# A nanobody against the SHSP domain-containing protein of Cylicocyclus nassatus

Target, the SHSP domain-containing protein of *Cylicocyclus nassatus* (possibly one domain of it): MAKIVNDDSKLSISLNVKQFKPEELSVNLDGRTLKIEGKQEIKEENAYTVRTFVRQWRLPKKVDVEQLKSTLTEDGHLAVDAPKISKKTSTPRSIEIQKTAPPKENEKLNEH

Starting nanobody, numbered sequentially along the chain: EVQLVESGGGLVQAGGSLRLSCVASGISSGLFHMAWYRQPPGNERDWVATIFGNLPIYADSVKGRFTVSRDNAKNTLYLQMNSLEPEDTATYYCWDERNDIWGQGTLVTVSS

All structures and outcomes described here were computed predictions, and none was checked by experiment.

## The CDR2 contact with the target strands

The Y58K mutant was predicted to bind the target far worse than the starting nanobody, which remained the working design. Y58, in the binder's CDR2, had formed backbone-to-backbone hydrogen bonds with target S70 and L72, whereas the lysine mutant could not be placed reliably on the target. Lysine offers the same backbone groups as tyrosine, so those bonds did not explain the loss.

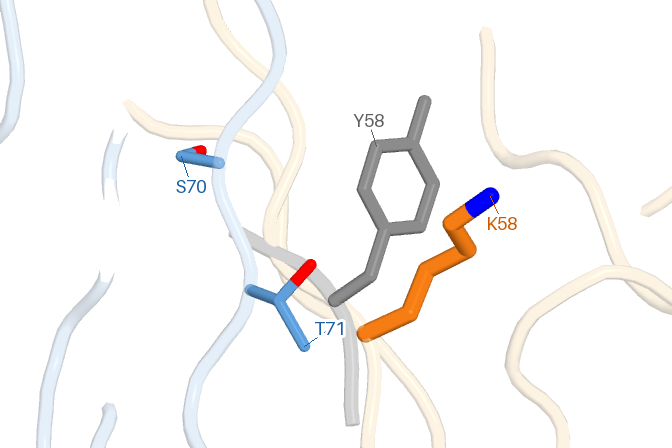
Binder Y58K beside target S70 and T71, with the old side chain in gray, the new one in orange and target residues in blue. These views use one predicted model apiece and draw its polar contacts as dashes; only those that persist from model to model count as bonds in the text.

When introduced into CDR2, F52T greatly improved predicted binding. The phenylalanine had rested against target L25 and S26, while threonine hydrogen-bonded to the backbone of L25. Binder E97 also gained contact with target E23, and binder I57 lost contact with target S26. A small polar side chain probably suited this accessible backbone better than an aromatic ring with no hydroxyl or amide to offer. F52T entered the working design.

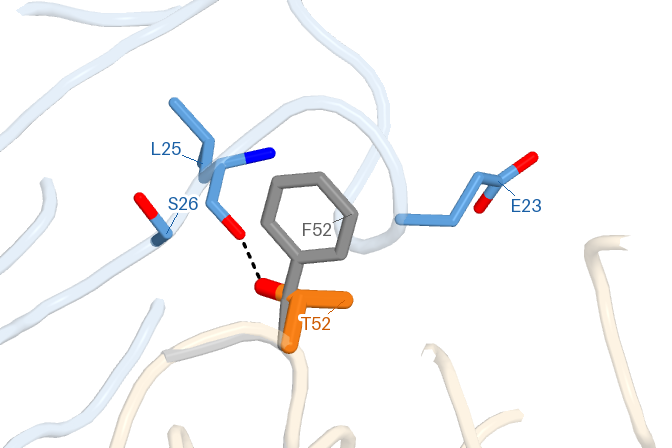
Binder F52T with target E23, L25 and S26.

Two CDR2 changes were then made together, G53V/I57L. The computed outcome for binding was a steep decline, and neither was kept. Binder G53 had only grazed target S26, V27 and N28, while binder I57 had nestled against target L25, V27, S70, T71, L72 and L78. The mutant yielded no dependable complex, and this pair alone could not separate the effects of the two changes.

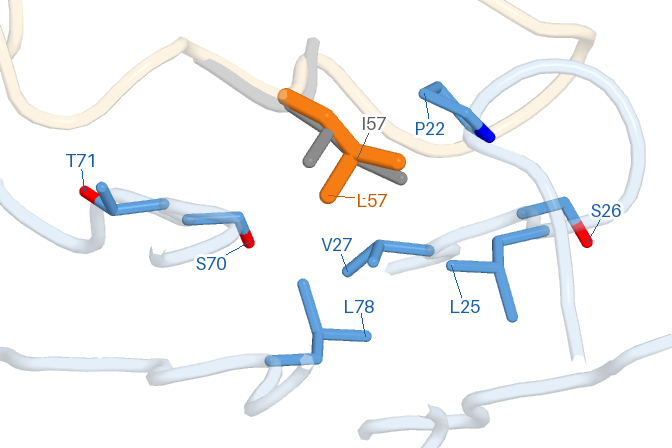
I57L from the double mutant, overlaid on the earlier pose, with target residues including L25, V27 and L78.

## CDR3 and the target helix

The E97D mutant was predicted to bind much more weakly than the working design and was discarded. In CDR3, glutamate had lain against E23 of a short target helix, but aspartate made no consistent contact. Binder T52 also exchanged its hydrogen bond to target L25 for contact with S26. Since the charge was unchanged, the shorter reach of aspartate was the likely cause.

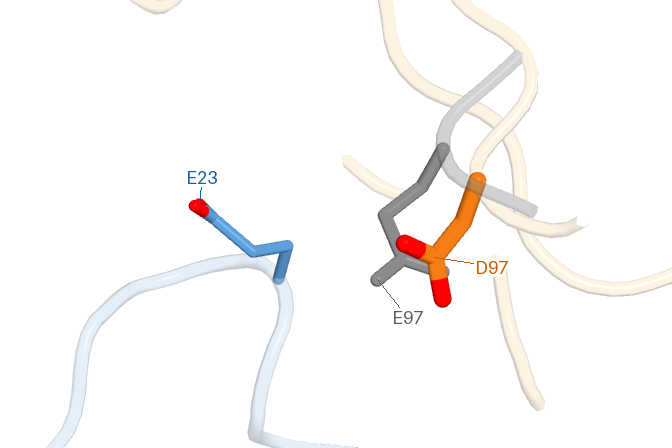
Binder E97D beside target E23.

## Backbone pairing and side-chain packing along CDR2

Introduced into the working design, P56D/Y58E impaired modelled binding and was not retained. Binder position 56 still only brushed target S70, and position 58 kept its backbone bonds to target S70 and L72. Binder T52 gained contact with target S26, while framework residue D60 traded contact with target T71 for a backbone bond to L72. These shifts offered no clear explanation, and neither change could be singled out.

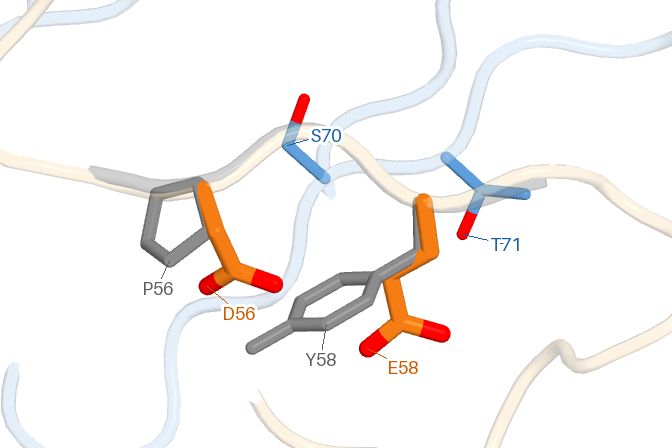
Binder P56D/Y58E with target S70 and T71.

A single change, N54M, was made in CDR2, and the predicted result was a large fall in binding. The asparagine residue had paired with the backbone of target V27, touched and hydrogen-bonded to N28, and bonded to the backbone of L29. With methionine, no reliable binding arrangement emerged. Its side chain lacks an amide, so the bond to target L29 was plausibly the critical loss. N54 was kept.

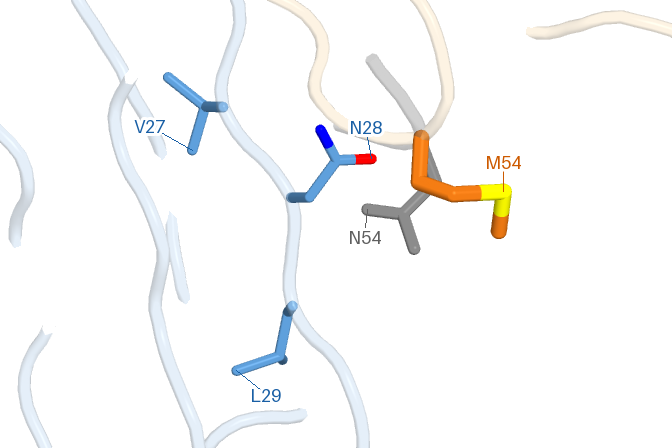
Binder N54M, overlaid on the earlier pose, with target V27, N28 and L29.

The I57L mutant, now carrying that change alone, was computed to bind far worse and was set aside. Isoleucine had occupied the largely hydrophobic patch around target L25, V27, L72 and L78, but leucine left the binder's placement uncertain. The two residues share size and hydrophobicity, which suggested that side-chain shape, or the preference of β-branched isoleucine for an extended backbone, mattered here.

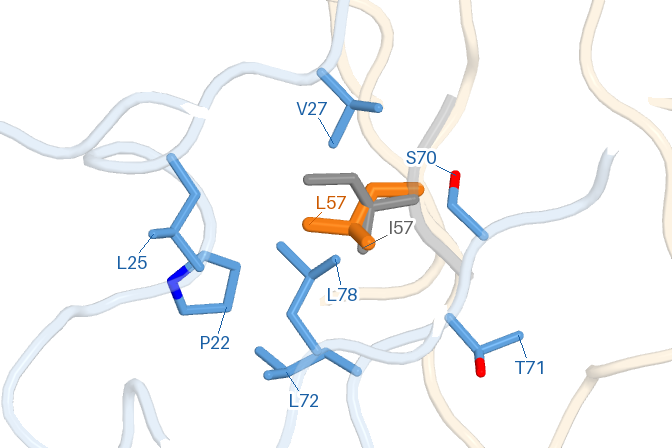
Binder I57L among target residues including L25, V27, L72 and L78.

When placed in the working design, G53P severely impaired predicted binding and was dropped. Glycine had made only glancing contact with target S26, V27 and N28, yet the proline mutant had no well-defined position on the target. Proline restricts the backbone and may have prevented the turn that presented binder N54 and L55 to the target strand.

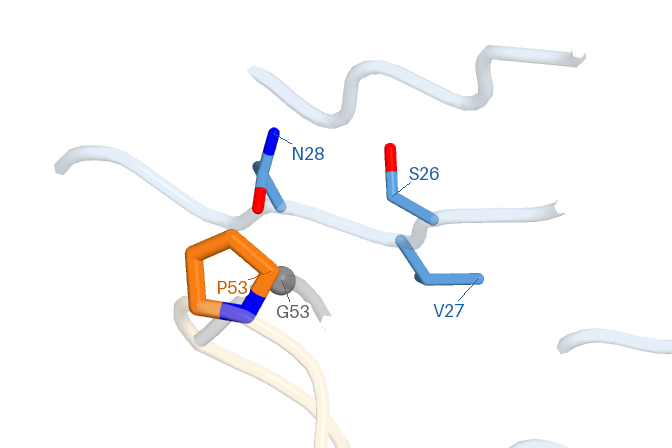
Binder G53P with target S26, V27 and N28.

The binder next received I57N. The modelled outcome for binding was a sharp decline, so isoleucine stayed. Its contacts across both target strands gave way to a complex that could not be predicted with confidence. A polar amide was probably a poor match for the target's leucine and valine side chains.

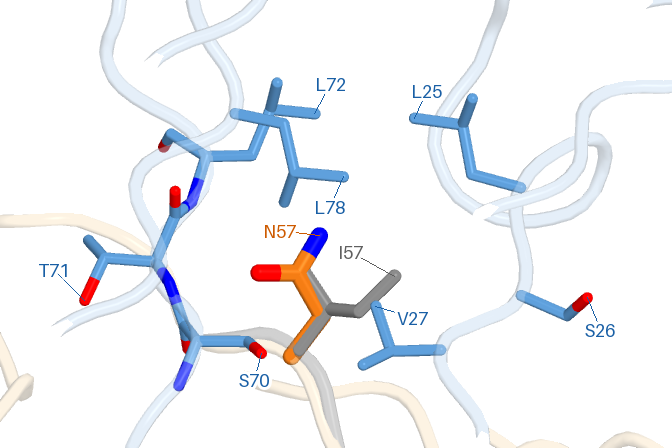
Binder I57N, overlaid on the earlier pose, with target residues including L25, V27, L72 and L78.

The T52N/Y58D mutant was predicted to bind the target better and became the working design. Where binder T52 had bonded to the backbone of target L25, asparagine reached the backbones of both E23 and L25 and lay against S26. Binder D58 preserved the backbone pairing with target S70 and L72. The richer hydrogen bonding at position 52 was a plausible source of the gain, although neither change was tested alone.

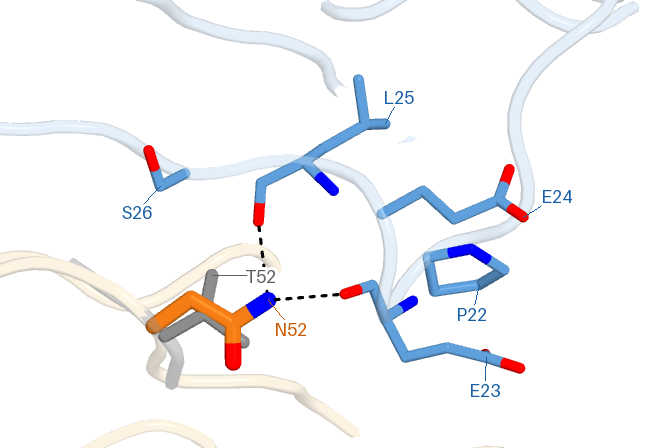
T52N from the double mutant, with target P22 through S26.

Introduced into this updated binder, G53P again greatly weakened computed binding and was rejected. Glycine had skimmed target S26 through N28, and proline once more gave no trustworthy complex. The neighbouring binder N52 evidently did not compensate, consistent with a need for glycine's conformational freedom or small size.

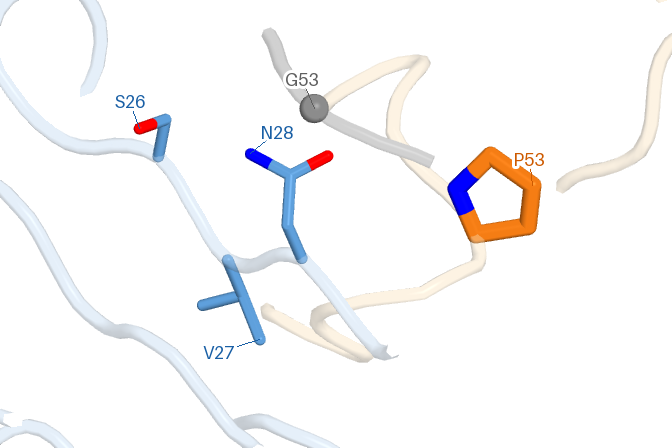
Binder G53P, overlaid on the earlier pose, beside target S26, V27 and N28.

A paired change, N54W/D58S, was made next. Predicted binding fell steeply, and the working design stood. Binder N54 had hydrogen-bonded along target V27 through L29, and binder D58 to target S70 and L72, but the mutant could not be positioned with any certainty. Replacing the amide with a bulky ring may have been responsible, in keeping with N54M, though a contribution from D58S could not be excluded.

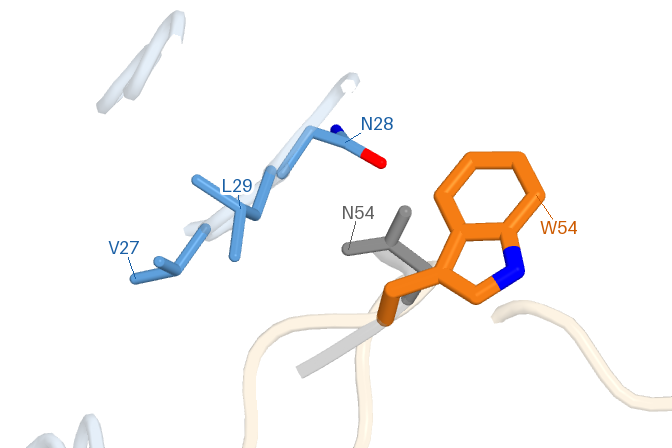
N54W from the double mutant, overlaid on the earlier pose, with target V27, N28 and L29.

The P56S mutant was predicted to bind about as well as the working design, which kept its proline. Both residues made only marginal contact with target S70. The proline ring therefore seemed to matter little, either as a contact or as a restraint on CDR2.

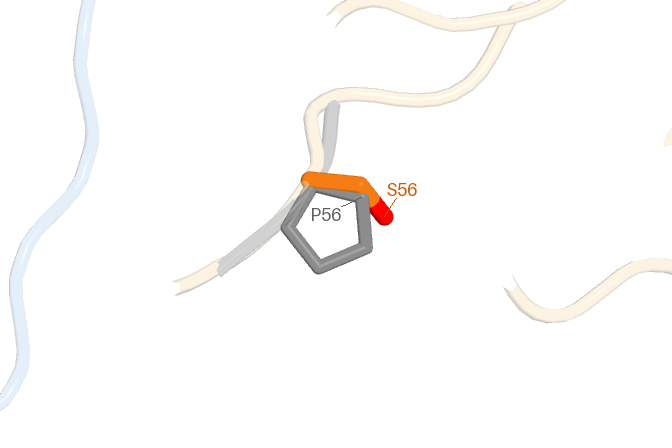
Binder P56S, with no target residue near enough to be drawn.

When introduced into CDR2, L55W strongly impaired modelled binding and was not carried forward. Leucine had paired its backbone with target V27 and set its side chain against V27 and L29. Tryptophan produced no reliable complex. As both residues are hydrophobic, the larger ring probably could not fit while the backbones remained paired.

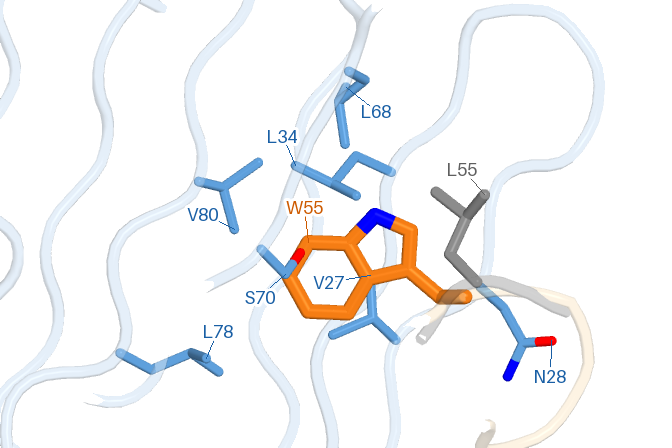
Binder L55W, overlaid on the earlier pose, with target residues including V27, L34, L68, L78 and V80.

Position 57 was changed again, with I57T. The predicted outcome was a large loss of binding, and the change was discarded. In the working design, isoleucine contacted target L25, V27, T71, L72 and L78, whereas threonine left the binding mode unresolved. Threonine is also β-branched, but smaller and polar, so branching alone appeared insufficient.

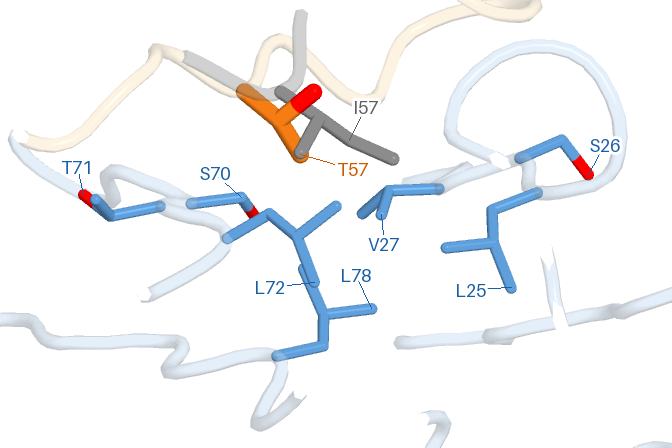
Binder I57T, overlaid on the earlier pose, with target residues including L25, V27, T71 and L78.

The I57G mutant was computed to bind far worse, and isoleucine was again retained. Glycine removed the side chain that had bridged the two target strands, and no convincing placement was found. Lost hydrophobic packing and a looser backbone could both have contributed.

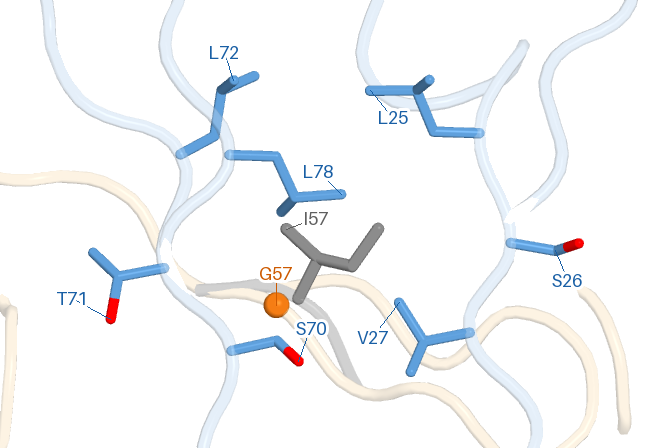
Binder I57G, overlaid on the earlier pose, with target residues including L25, V27, L72 and L78.

## The CDR3 contact with target E23

When introduced into the working design, E97K improved predicted binding and was adopted. Lysine lay against target E23, as glutamate had, and added a hydrogen bond to its backbone. Together with E97D, this suggested that the position benefited from length and, further, from a hydrogen-bond donor. A positive charge may also have suited the acidic helix, although no salt bridge was modelled there.

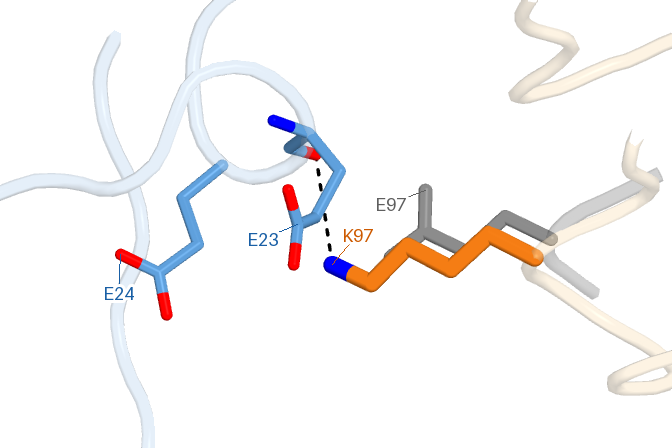
Binder E97K with target E23 and E24.

## The interface as a whole

The best design carried F52N/Y58D/E97K relative to the starting nanobody. It was predicted to bind far better than the start, with a confidently modelled interface.

Final sequence: EVQLVESGGGLVQAGGSLRLSCVASGISSGLFHMAWYRQPPGNERDWVATINGNLPIDADSVKGRFTVSRDNAKNTLYLQMNSLEPEDTATYYCWDKRNDIWGQGTLVTVSS

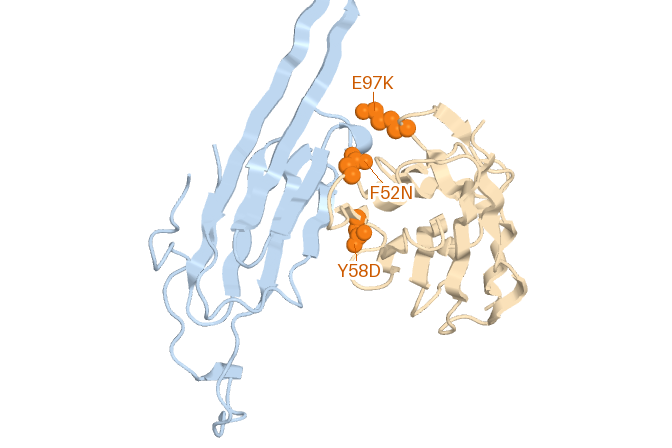
The final complex, with the target in pale blue, the binder in pale orange and side chains that differ from the start as orange spheres.

The predictions favored a binder whose CDR2 paired with two target strands, through positions 54 and 55 at target V27 and position 58 at target S70 and L72. The hydrophobic surface between them was best served by leucine at binder position 55 and isoleucine at 57. Accessible target backbone favored polar partners: asparagine or threonine at 52, asparagine at 54 and a long donor, lysine, at 97. Glycine was preferred at 53, while 56 accepted serine as well as proline. Side-chain preference at 58 remained unclear, since aspartate was tested only alongside another change.

Around this core, binder W47 contacted target P22 and L72, binder W95 met target E23, and binder K63 touched target T71 and formed a salt bridge with D81, although none of these was varied. The predictions argued against phenylalanine at binder position 52, proline at 53, loss of the amide at 54, tryptophan at 55, lysine at 58 and a shortened side chain at 97. They also disfavored every replacement tried at 57, even leucine.